Designing a minibinder against a lipocalin-like protein

The target is a lipocalin-like domain-containing protein from Flavobacteriaceae. The site spans several strands, their neighbouring loops and a short helical stretch, mixing acidic side chains with hydrophobic ones.

Target sequence: MKKSRLFLGMVFAATLFVSCSDDDNDNDVEEPLDQSELILGEWNYISQTLNGEDIEFNDECQKENEYQIYTSDGVYNQTEFENITGNGCEQVASTVGTWSIEDSILNLNLGSDPEDHSALTILELSENTLKYQIKIDYDNDGVLDDYIGILSRRN

The starting binder has 63 residues, forming two helices joined by a loop: QEKEEIKEKLKKLYVSIRAFLRKNWFKAMRASKKGGPPARYIYILFKIAREIFKYLFKLIEKQ

All structures and changes in binding described here are computed predictions, not measurements. Each variant is built from and compared with the working design, the best so far. Substitutions are always in the binder.

1. What do R22F in helix 1 and A31D in the loop do? The variant ranks far worse. Binder R22 forms a salt bridge with target E80 and a hydrogen bond with T95; phenylalanine can make neither and rests against target Q78, T95 and L110 in a shifted pose. Position 31 has no steady contact either way, so the lost polar bonds are the likelier cause.

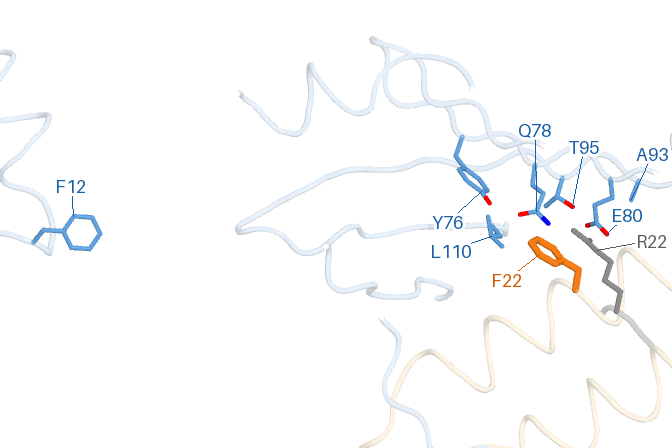
R22F near target Q78, E80, T95 and L110, with the old side chain gray, the new one orange and target residues blue. Dashes in these pictures mark polar contacts in a single prediction; the description keeps to bonds found in a majority of the models.

2. How does M29H in helix 1 fare alongside R50V in helix 2? This is a far poorer predicted binder, with no reliable placement on the target. The original methionine lies against target I136 and Y138, and the arginine pairs with target D59 and E82. Losing either hydrophobic contact or charge pairing could be responsible.

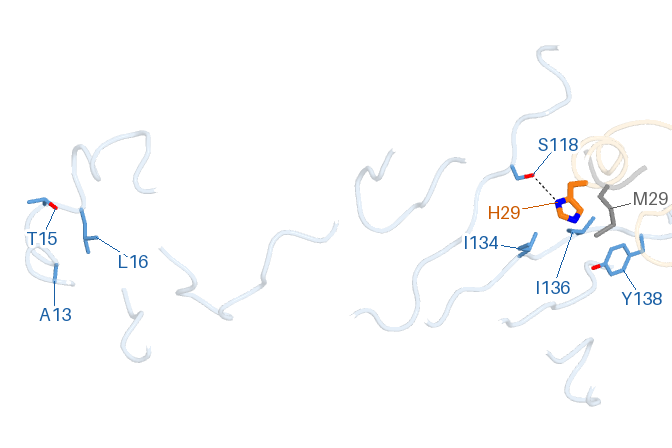
M29H with target I134, I136 and Y138.

3. What if R30W in helix 1 joins K47F in helix 2? Predicted affinity decreases. Tryptophan touches target H117 but gives up arginine's salt bridges to D113, E115 and D116. Position 47 moves from target L8 to L6 as the pose shifts. Two fewer positive charges probably suit this acidic target poorly.

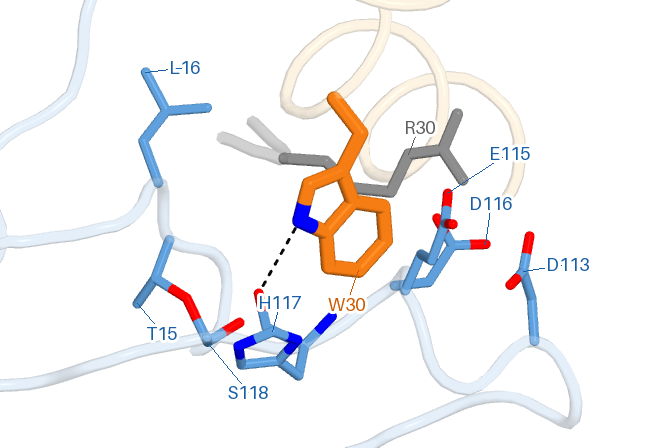
R30W with target D113, E115, D116 and H117.

4. What comes of pairing R22K with F46Y in helix 2? The variant ranks better and becomes the working design. Lysine retains the bonds to target E80 and T95. Tyrosine keeps phenylalanine's contact with target M10 and adds hydrogen bonds to N58 and E82. Its hydroxyl is a plausible source of the gain, though neither substitution is tested alone.

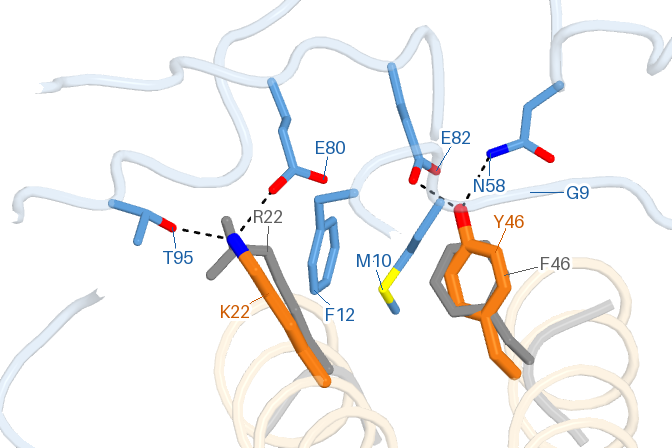
R22K and F46Y with target N58, E80, E82 and T95.

5. Does F26V in helix 1 change anything? Predicted affinity stays about level. Phenylalanine contacts target F12, A14 and L110, whereas the smaller valine only grazes E115 in a shifted pose. The ring appears dispensable.

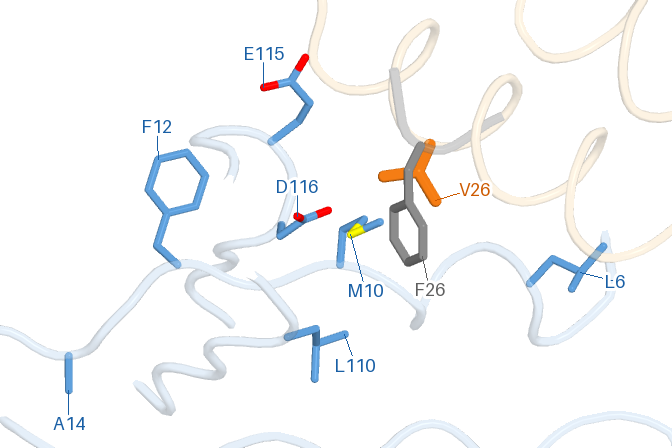
F26V with target F12, A14, L110 and E115.

6. How about F26L with F57A in helix 2? The ranking is essentially unchanged. Leucine finds no steady partner, and alanine keeps target T85 but loses I84. New hydrogen bonds from binder E4 and K7 to target N87 may offset these losses.

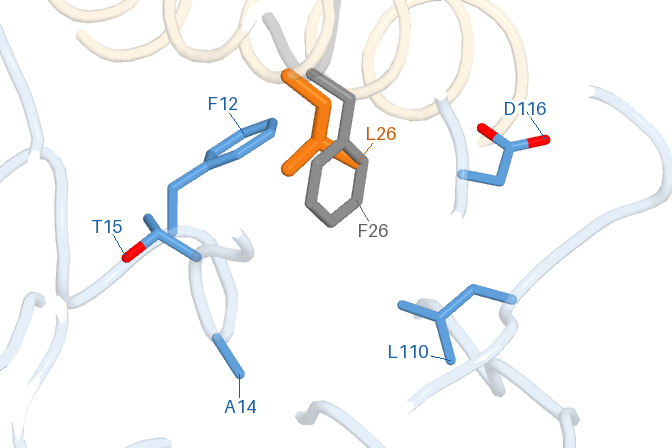
F26L with target F12, A14 and L110.

7. What does Y43K do in helix 2? It is expected to hurt. Tyrosine lies along target F7, L8 and G9, hydrogen-bonding to the G9 backbone. Lysine instead touches target L6 and bonds to Y138 as the pose shifts, perhaps an inadequate replacement for the ring's contacts here.

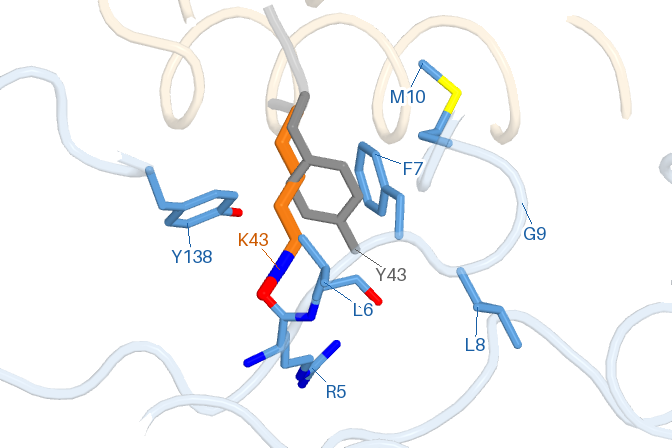
Y43K with target L6, F7, L8, G9 and Y138.

8. What happens with K11F in helix 1? Predicted affinity increases, and the working design takes on this substitution. Lysine's salt bridge to target E90 disappears, but phenylalanine still touches E90 and also reaches I84 and V92. Covering these hydrophobic side chains seems worth more than the ion pair.

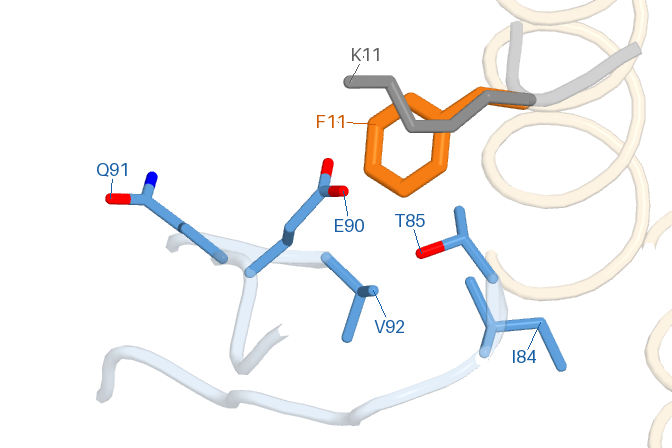
K11F with target I84, E90 and V92.

9. How does Y43K fare now that K11F is in place? The variant is expected to be a weaker binder. Here tyrosine only brushes target N58 and Y138, while lysine hydrogen-bonds to Y138. The cost may be indirect: binder R30 loses target E115, and binder A39 no longer rests against Y138.

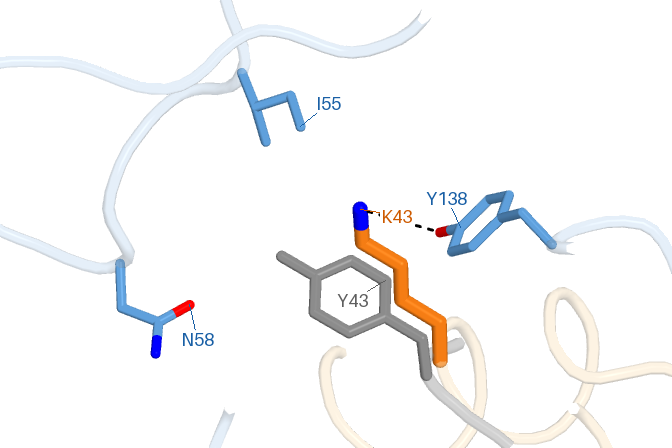
Y43K with target I55, N58 and Y138.

10. What follows from R30F with K47P? The pair ranks worse. Phenylalanine merely skims target S118, forfeiting arginine's salt bridge to D116 and hydrogen bond to the E115 backbone. Proline removes lysine's bond to target N58 and may also strain helix 2, so the blame cannot be assigned.

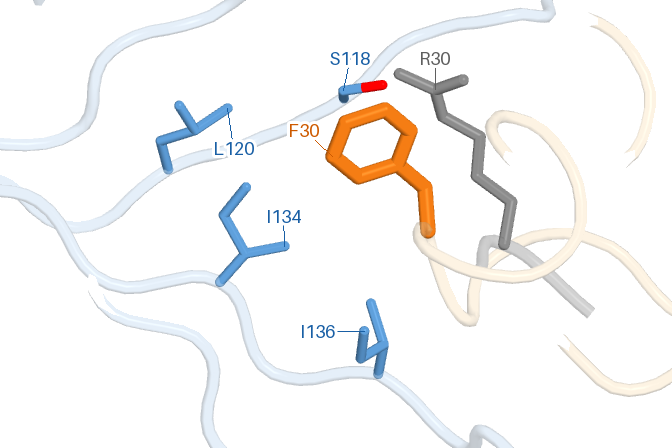
R30F with target S118, L120, I134 and I136, the old binder overlaid on the new pose.

11. What is the effect of M29I? It is expected neither to help nor to hurt. Both hydrophobic side chains contact target I136, which probably makes them interchangeable. Binder K47 loses its bond to target N58 without an evident net cost.

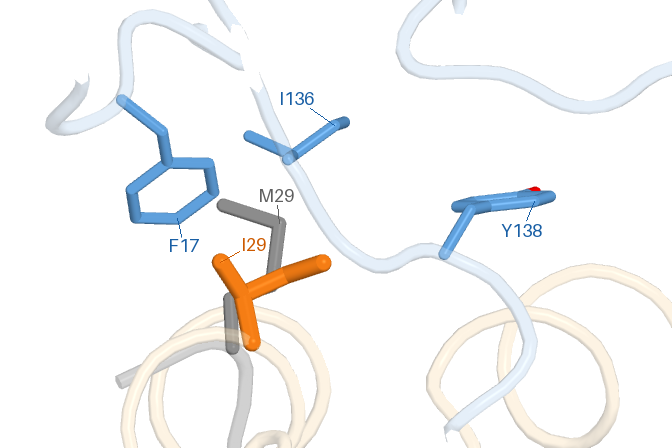
M29I with target F17, I136 and Y138.

12. And M29I together with E61D in helix 2? The variant ranks about level with the working design. Isoleucine again meets target I136, and aspartate, though shorter than glutamate, preserves the hydrogen bond to target N87.

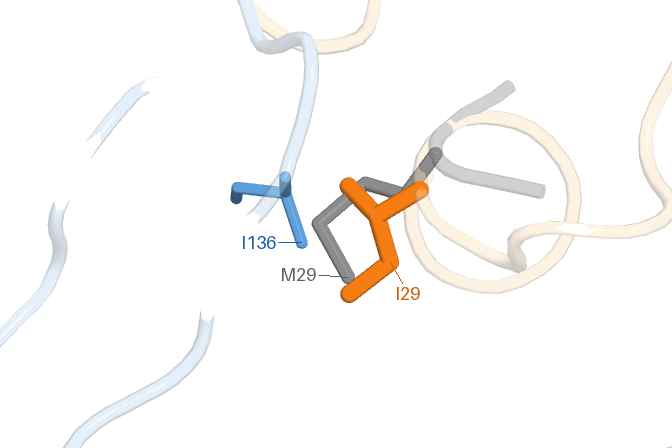
M29I beside target I136.

13. What do K27R and R30K do together in helix 1? Predicted affinity hardly moves. Position 27, previously without a steady contact, now forms salt bridges with target D113, E115 and D116. K30 loses the D116 bridge but hydrogen-bonds to the backbone of target E115 and H117. Charge pairing seems simply to move one helical turn.

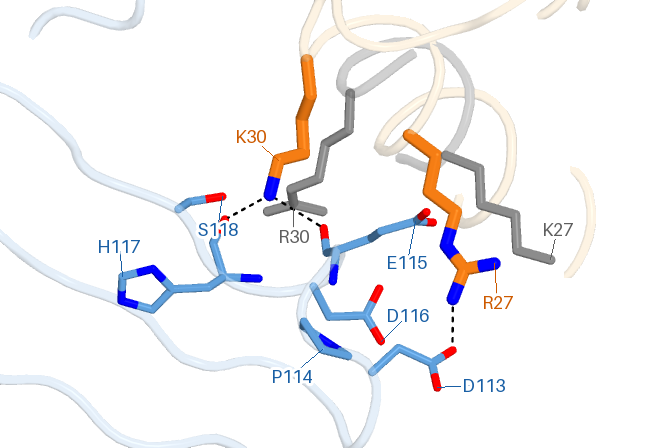
K27R and R30K with target D113, E115, D116 and H117.

14. How does R30E compare? It makes a poorer predicted binder. Arginine's bonds to target E115 and D116 vanish, and glutamate finds no steady contact. It is probably repelled by this acidic patch, and it cannot donate a hydrogen bond to the backbone there.

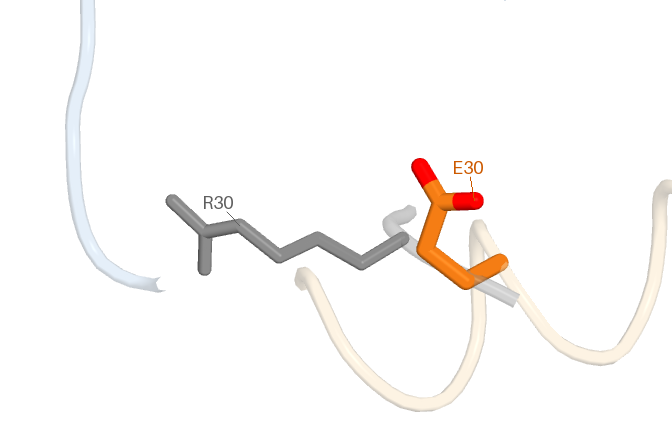
R30E, with the old binder overlaid on the new pose and no target residue near enough to draw.

15. What about R30N with P38S in the loop? This is expected to be a stronger binder and becomes the working design. Asparagine hydrogen-bonds to target S118 and the backbone of E115 and H117. The pose shifts, and binder K27 forms a salt bridge with target D113. Serine keeps proline's contacts with target D139 and N140. Position 30 apparently can do without a positive charge, though the two substitutions' effects are not separated.

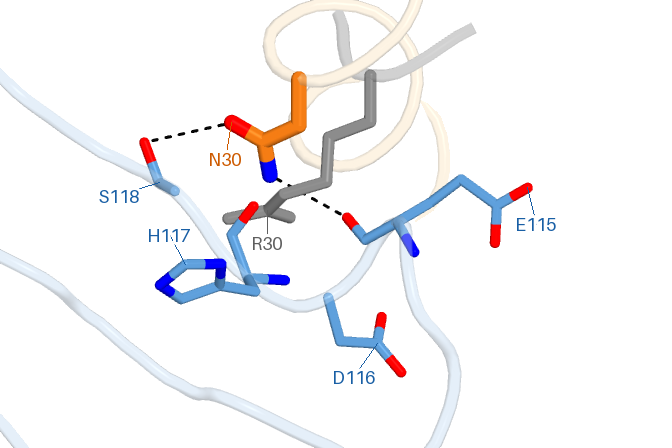
R30N with target E115, D116, H117 and S118, the old binder overlaid on the new pose.

16. What results from combining F26Q and Y43K? The two leave predicted affinity about the same. Glutamine trades phenylalanine's contacts with target L110, D116 and S118 for glancing ones, while position 43 touches the target only lightly before and after. The contacts do not explain why Y43K is tolerated in this combination.

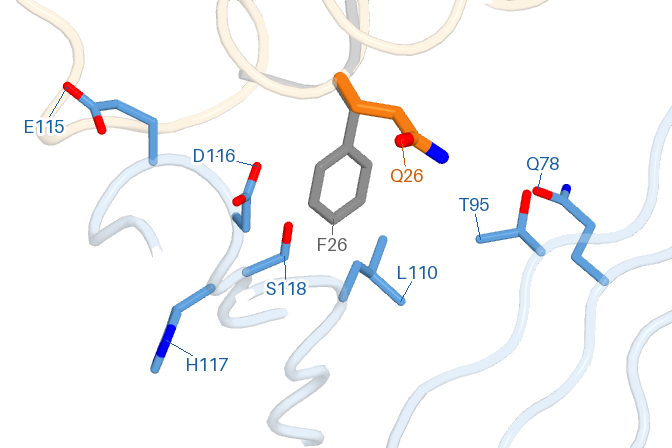
F26Q with target L110, E115, D116 and S118.

17. How does Y14W in helix 1 fare with K54H in helix 2? The combination is expected to hurt. Tryptophan keeps target I84 but loses tyrosine's hydrogen bond to E82, and the pose shifts. Histidine retains contact with target I84 and adds a bond to its backbone, so the missing tyrosine hydroxyl is the likelier, though unproven, cause.

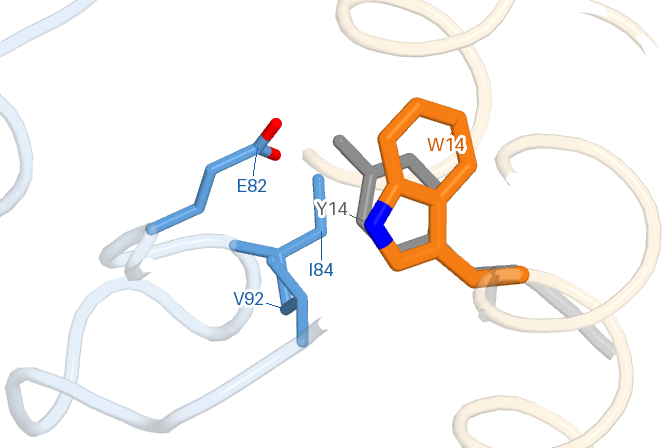
Y14W with target E82, I84 and V92.

The best design is variant 15, carrying K11F, R22K, R30N, P38S and F46Y. It ranks far better than the start, and its interface is predicted with confidence.

Its sequence: QEKEEIKEKLFKLYVSIRAFLKKNWFKAMNASKKGGPSARYIYILYKIAREIFKYLFKLIEKQ

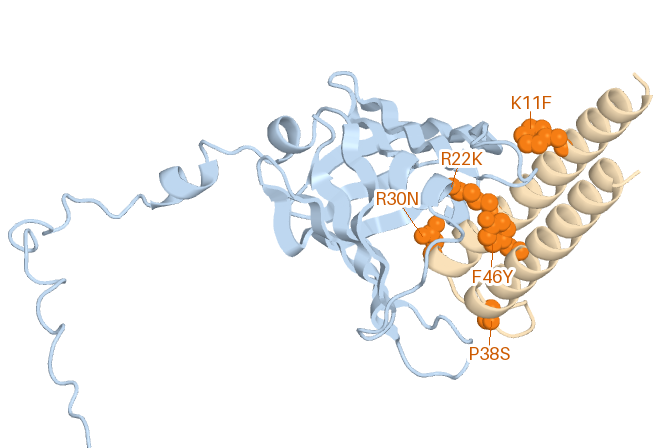
The final complex, with the target pale blue, the binder pale orange and side chains that differ from the start as orange spheres.

The predictions favor a binder that surrounds target E80 and E82 with positive charges at positions 18, 22 and 50 and tyrosine hydroxyls at 14 and 46. They favor phenylalanine at 11, covering target I84 and V92, and methionine or isoleucine at 29 against target I136. Along target D113 to S118, the preferred arrangement is a hydrogen-bond donor such as asparagine at 30, with a basic residue at 27. Binder A39 and R40 add backbone bonds to target Y138, while position 26 tolerates varied side chains.

The predictions argue against glutamate at 30 and against Y43K on its own. On the less certain evidence of paired substitutions, they also disfavor aromatics at 22 or 30, tryptophan at 14, phenylalanine or proline at 47, and M29H with R50V.